The target is a translation elongation factor EFTu/EF1A C-terminal domain-containing protein from Allomuricauda, possibly just one domain of it.

Target sequence: MSIRIDFIAKVKFRTAKEGGRKSPAVEGYRPDLKFEFSESMFMAHQSWIEKDIVYPGDEIHARVTLASPHLLANKLAIGTGFTLNEGIYIVGYGQIEEIINPDLIKKV

Starting minibinder: QEPKYYKLDYDENYLAYLFIDEDGSKTLYIQSKENPSDYVDYDVDDAIVTELDDGTLIIVYDGEEFIATKVGDNVYRIER

Here is the predicted structure of the unmutated complex.
Amino acid sequence: MSIRIDFIAKVKFRTAKEGGRKSPAVEGYRPDLKFEFSESMFMAHQSWIEKDIVYPGDEIHARVTLASPHLLANKLAIGTGFTLNEGIYIVGYGQIEEIINPDLIKKV
Amino acid sequence: QEPKYYKLDYDENYLAYLFIDEDGSKTLYIQSKENPSDYVDYDVDDAIVTELDDGTLIIVYDGEEFIATKVGDNVYRIER
Repeated sequence: MSIRIDFIAKVKFRTAKEGGRKSPAVEGYRPDLKFEFSESMFMAHQSWIEKDIVYPGDEIHARVTLASPHLLANKLAIGTGFTLNEGIYIVGYGQIEEIINPDLIKKV
Repeated sequence: QEPKYYKLDYDENYLAYLFIDEDGSKTLYIQSKENPSDYVDYDVDDAIVTELDDGTLIIVYDGEEFIATKVGDNVYRIER
């Protein structure tokens, strides 16, 4: 059964030495995303196009499903950057390459 | 360089992985299915992992032997 995809992003996971995850990211990975335009964090499920397990330091394409997409209505654009967060720790960085859910697209 | 992992099916409420790094170090990673942010990882470098020709996996750790049977693509069910 396919999961609804809100956008596709290029994501870089920090190495453990840089302060990122020590273990690989696996099925069900659901970090909080932080966008510069908001003080809030947004929980989002992700899976990856190139492989099933993502190791620290990897650069990869993620299919992102927002838990509450309505909170980001009209706020996103291709090129929008974000951090991946686990609590107070930044574990990676992402940049939107394609927006699938049109409700998210920033209005002029 | 050849990182390796086994997905372990031992409990319906948890995802479990045995990760083996390039240097042979081993991590047992356990993640809640209901809350994926709730996970633990253990250093199990001393574990001995043997794959048999029929796909059976034998894991020996801390004096205990665990036998796992292949049930999917790189998925092994721990026998009780």

Every structure and outcome here is computed, so the verdicts reflect predicted interfaces rather than measured affinities.

The first candidate, p.Leu15Met + p.Glu34Met, underperforms the starting design in silico. Binder Leu15, on strand 2, rests against target Glu27, while loop residue Glu34 only grazes target Arg30. Neither methionine keeps a steady contact, and the binder shifts. It gains some contacts, including a hydrogen bond from Ser37 to the backbone of target Gly28, but loses others, notably Lys7's salt bridge to target Glu27. Either swap could be responsible, and neither is kept.

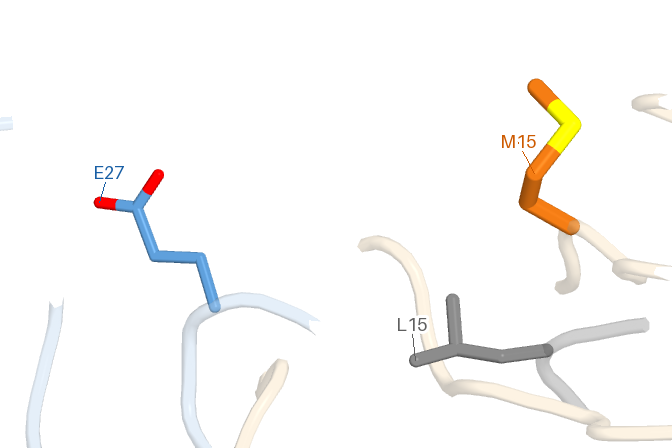
The p.Leu15Met swap beside target Glu27, with the old side chain gray, the new one orange and target residues blue, as in all close-ups. Here and below, any dashes link polar atoms that lie close in one sampled model; only those that persist from model to model count as bonds in the text.

The calculation strongly disfavors p.Tyr17Arg + p.Asp41Asn. In the working design, Tyr17 on strand 2 lies against target Val26 and Ile53, and Asp41 on strand 4 hydrogen-bonds to target Ser23. With both changed, the model cannot place the binder reliably, and the pair alone cannot tell us which swap matters.

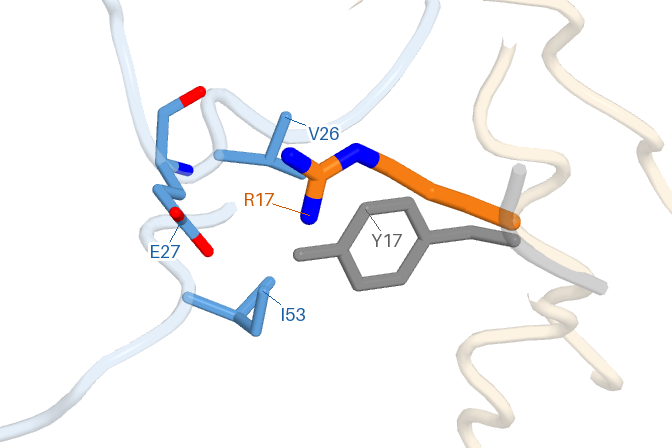
The p.Tyr17Arg swap, overlaid on the earlier pose, near target Val26, Glu27 and Ile53.

On its own, p.Tyr17Arg is also expected to hurt badly, again leaving no dependable pose. Target Val26 and Ile53 are hydrophobic, and a flexible, charged side chain probably covers them much less well than an aromatic ring. This swap is enough to account for the previous result, so the effect of Asn41 remains unknown.

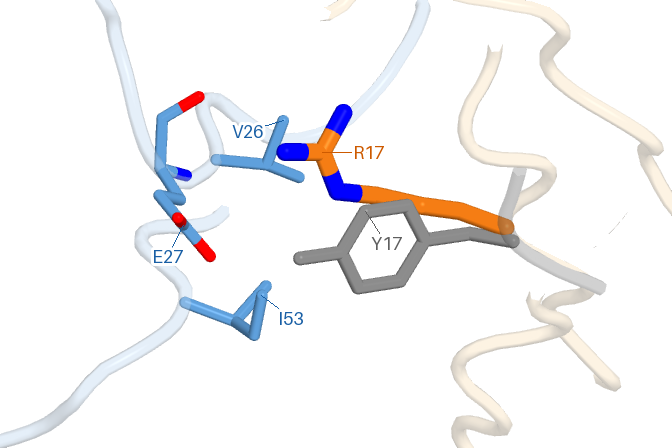
The lone p.Tyr17Arg swap, overlaid on the earlier pose, with target Val26, Glu27 and Ile53.

With p.Ser37Trp, the binder is far less likely to bind, by the model. Ser37 sits in a loop and only brushes target Arg30. Tryptophan can stack against arginine, but here the docking becomes uncertain, perhaps because the large ring does not fit.

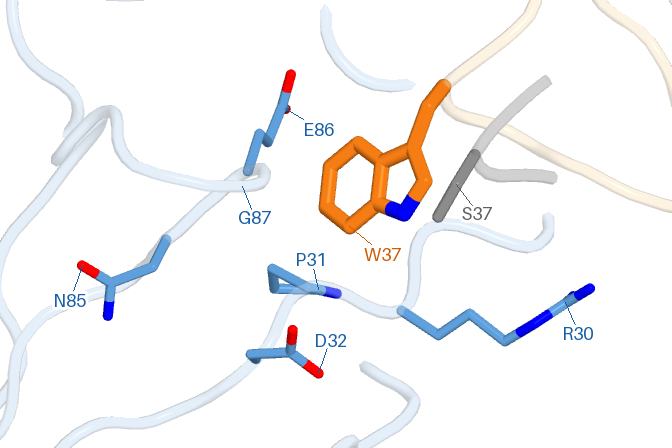
The p.Ser37Trp swap among target Arg30, Pro31, Asp32, Asn85, Glu86 and Gly87.

At the same position, p.Ser37Ala performs about the same in silico as the working design. Alanine has no lasting contact with the target, which suggests that the serine hydroxyl contributes little and that tryptophan's problem is bulk. Ser37 stays.

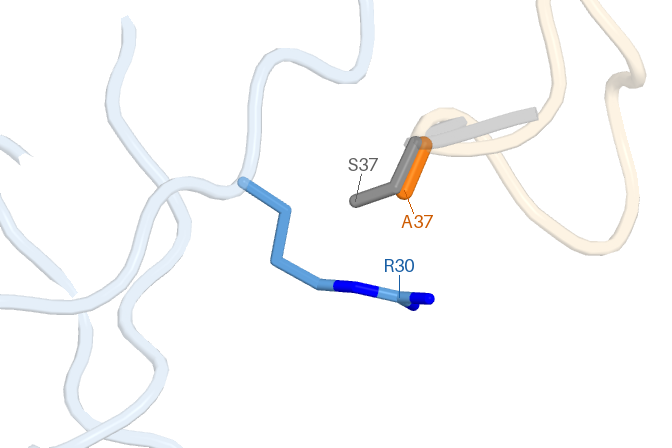
The p.Ser37Ala swap next to target Arg30.

The calculation is essentially indifferent to p.Tyr5Arg. On strand 1, arginine leans on target Ile53 as the tyrosine does, presumably using its aliphatic stem. Binder Tyr17 gains packing and a hydrogen bond with target Glu27, and Asp41 gains a salt bridge to target Lys22, but Pro3 loses touch with target Tyr55. These changes may offset each other, and the swap is not adopted.

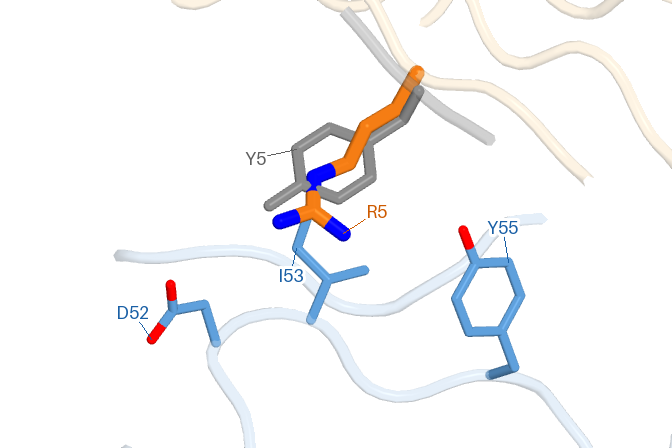
The p.Tyr5Arg swap near target Asp52, Ile53 and Tyr55.

Next, p.Tyr39Phe underperforms by a wide margin in silico. Tyr39, on strand 4, only just reaches target Arg21 and Glu86, yet without its hydroxyl the model finds no convincing pose. Such faint contacts do not explain the size of the effect, though a hydroxyl plausibly suits these charged neighbors better than a bare ring.

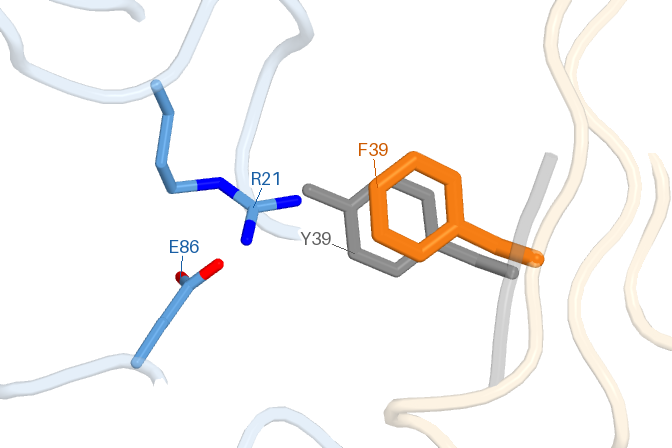
The p.Tyr39Phe swap with target Arg21 and Glu86.

The combination p.Tyr5His + p.Phe19Trp is expected to hurt a great deal. Binder Tyr5 normally meets target Ile53, and Phe19, on strand 2, sits against target Pro24. The variant has no reliable placement. Histidine may offer too little nonpolar surface, or tryptophan may be too large, but the two effects cannot be separated.

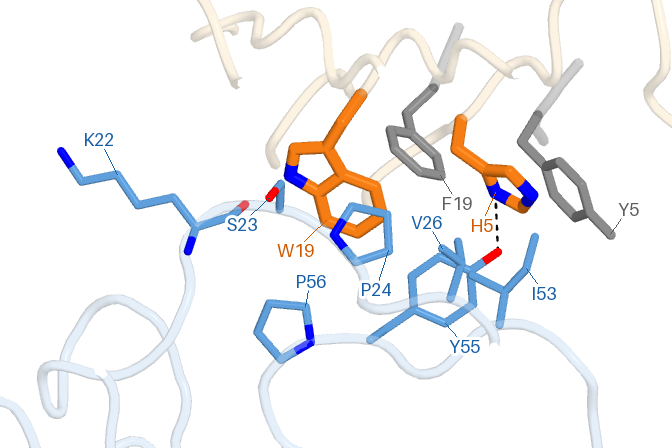
The p.Tyr5His and p.Phe19Trp swaps with target Lys22, Ser23, Pro24, Val26, Ile53, Tyr55 and Pro56.

For p.Pro36Glu, the model makes binding much less likely. Binder Pro36 nestles against target Gly28 and Arg30. A glutamate could in principle pair with that arginine, but no trustworthy complex emerges. Proline probably supplies both a compact contact surface and a stiff loop, which a flexible acid cannot replace.

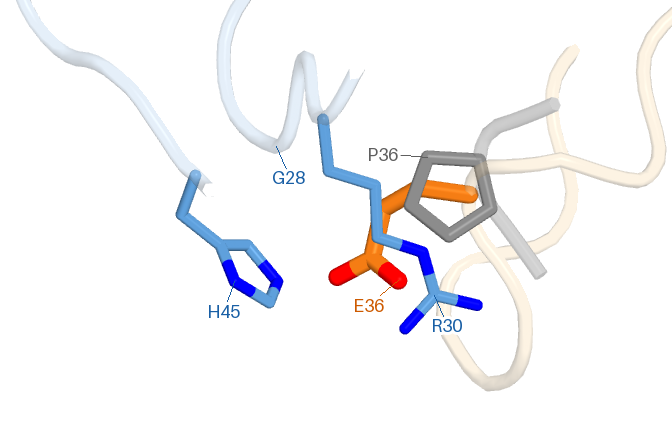
The p.Pro36Glu swap near target Gly28, Arg30 and His45.

The swap p.Lys7Ile is heavily disfavored by the calculation. Lys7, on strand 1, forms a salt bridge with target Glu27, and with isoleucine the binder's position becomes uncertain. Isoleucine is comfortable in a strand but cannot balance a carboxylate, so the lost charge pair is the likely cause.

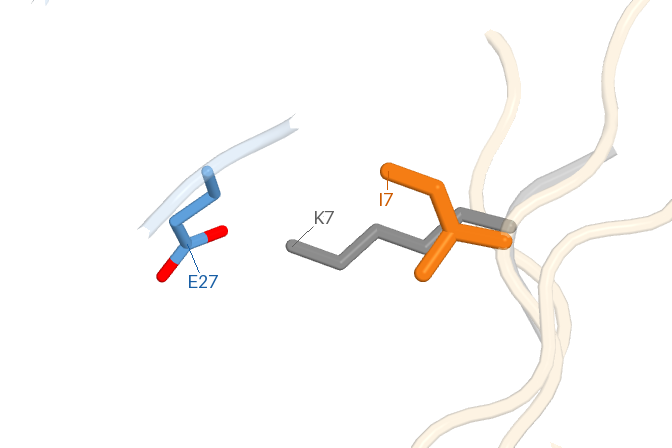
The p.Lys7Ile swap, overlaid on the earlier pose, beside target Glu27.

The candidate carrying p.Thr27Ile outperforms the working design in silico. Binder Thr27, on strand 3, makes only glancing contact with target Ser23, whereas isoleucine settles against both Lys22 and Ser23. It keeps threonine's strand-friendly branching and adds nonpolar surface, which probably fills the space better. Elsewhere, binder Tyr17 and Tyr39 gain hydrogen bonds to target Glu27 and Arg21, respectively, and Phe19 reaches target Ile53. This becomes the working design.

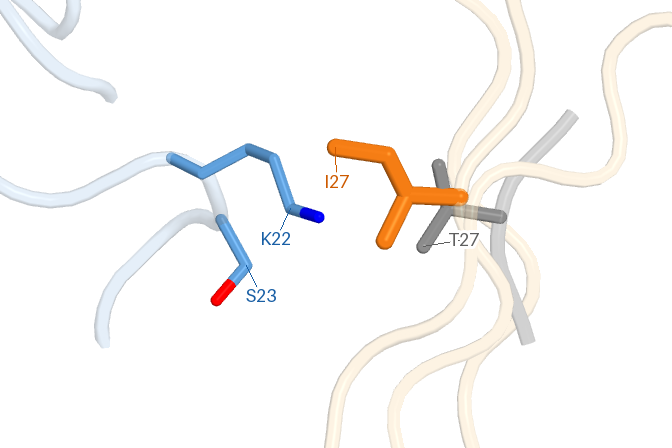
The p.Thr27Ile swap beside target Lys22 and Ser23.

Adding p.Pro3Lys + p.Ser37Asn is expected to help. In the binder's N-terminal loop, Lys3 lies against target Tyr55 just as proline does. Asn37 turns serine's marginal contact into packing against target Arg30 and a hydrogen bond to its backbone. A modest amide seems to offer more reach than serine or alanine without tryptophan's bulk. Although the new contacts are at position 37, neither swap is tested alone, so the gain belongs to the pair. Both join Ile27 in the working design.

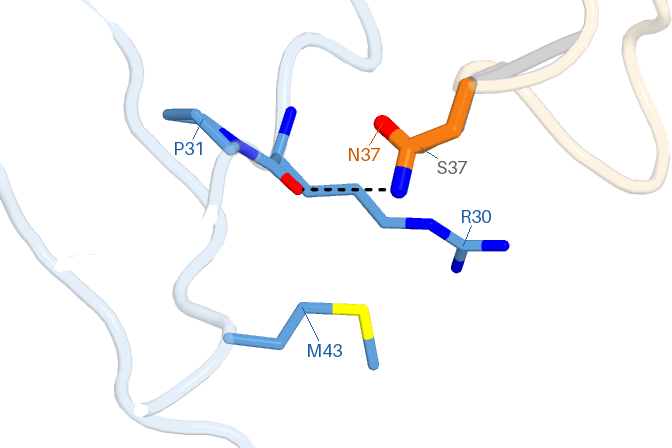
The p.Ser37Asn swap with target Arg30, Pro31 and Met43.

Against this working design, p.Phe19His is far less likely to bind, by the model. Binder Phe19 now covers target Pro24 and Val26, and histidine yields no credible pose. Its smaller, more polar ring is probably a poor match for these hydrophobic side chains.

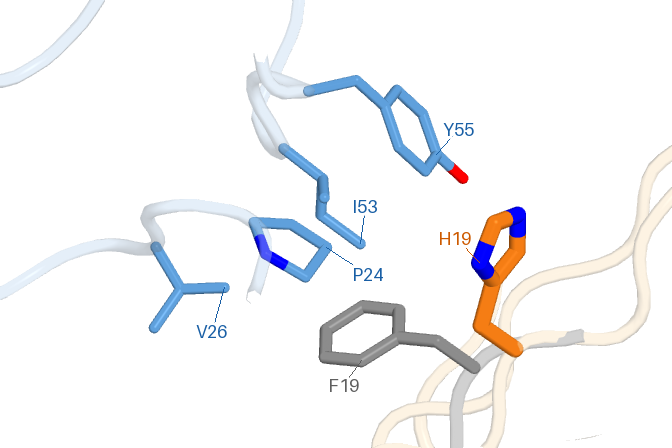
The p.Phe19His swap near target Pro24, Val26, Ile53 and Tyr55.

The calculation also comes down hard against p.Phe19Leu. Leucine keeps the position nonpolar, yet the model cannot settle the binder on the target. Together with histidine, this suggests that neither hydrophobicity nor a ring is sufficient, and that target Pro24 and Val26 suit phenylalanine's broad, flat, nonpolar face.

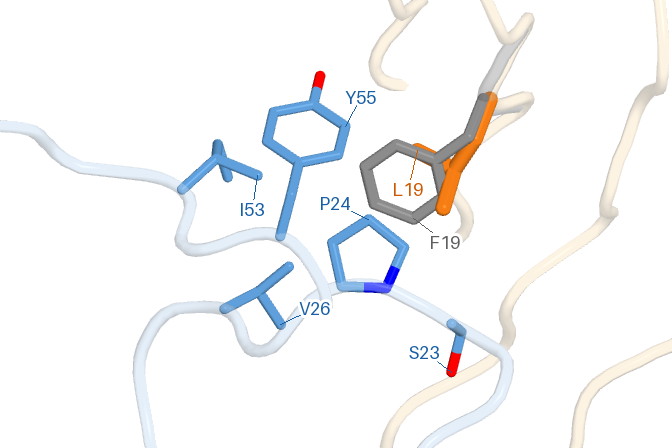
The p.Phe19Leu swap, overlaid on the earlier pose, with target Ser23, Pro24, Val26, Ile53 and Tyr55.

With p.Phe19Tyr + p.Ile27Met, the candidate underperforms severely in silico and has no well-defined pose. Tyrosine adds a hydroxyl to the ring facing target Pro24 and Val26, while methionine replaces the branched side chain at target Lys22 and Ser23 with a more flexible one. Either could disturb the fit, so both are dropped without assigning blame.

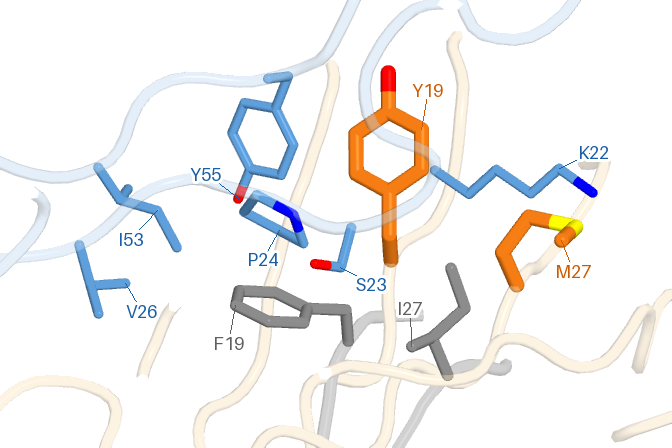
The p.Phe19Tyr and p.Ile27Met swaps with target Lys22, Ser23, Pro24, Val26, Ile53 and Tyr55.

The swap p.Glu34Asp is expected to make no real difference. Either acid in this binder loop only skims target Arg30, so shortening the side chain probably has little to disturb. The working design keeps Glu34.

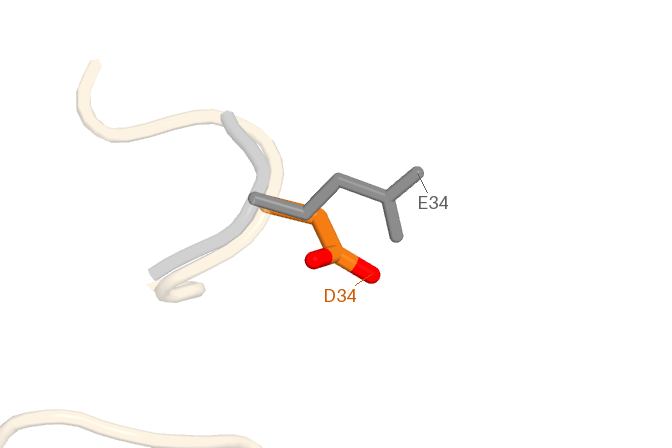
The p.Glu34Asp swap, with no target residue close enough to be drawn.

The best design overall carries p.Pro3Lys + p.Thr27Ile + p.Ser37Asn. The calculation strongly favors it over the start and models its interface with confidence.

Final minibinder: QEKKYYKLDYDENYLAYLFIDEDGSKILYIQSKENPNDYVDYDVDDAIVTELDDGTLIIVYDGEEFIATKVGDNVYRIER

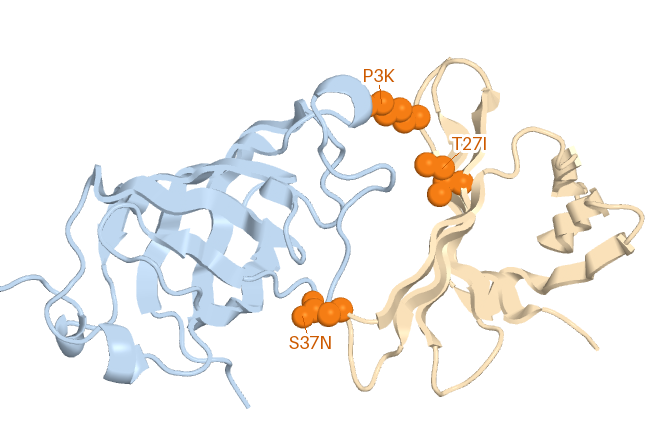
The whole final complex, with the target pale blue, the binder pale orange and side chains that differ from the start as orange spheres.

For this target, the predictions favor a binder sheet that covers the hydrophobic patch of Pro24, Val26 and Ile53 with aromatic rings, specifically binder Tyr17 and Phe19. Binder position 5 is more forgiving, accepting tyrosine or arginine against target Ile53. Target Glu27 is best served by a positive partner, binder Lys7, supported by packing from Leu15 and hydrogen bonds from Tyr17 and, to its backbone, Gln31.

At target Lys22 and Ser23, the model favors the branched, nonpolar binder Ile27, with Asp41 and Asp43 forming salt bridges to the lysine. Around target Arg30, it favors a compact binder loop, with Pro36 for packing and Asn35 and Asn37 for hydrogen bonds. Binder Tyr39 should keep its hydroxyl, as it hydrogen-bonds to target Arg21 and Glu86 in the final model.

The predictions argue against arginine at binder position 17, histidine or leucine at 19, a hydrophobic replacement for Lys7, glutamate in place of Pro36, and a bulky ring at 37. They also call for care with side chains that seem hardly involved, since binder Tyr39 starts with only faint contacts yet does not tolerate even phenylalanine.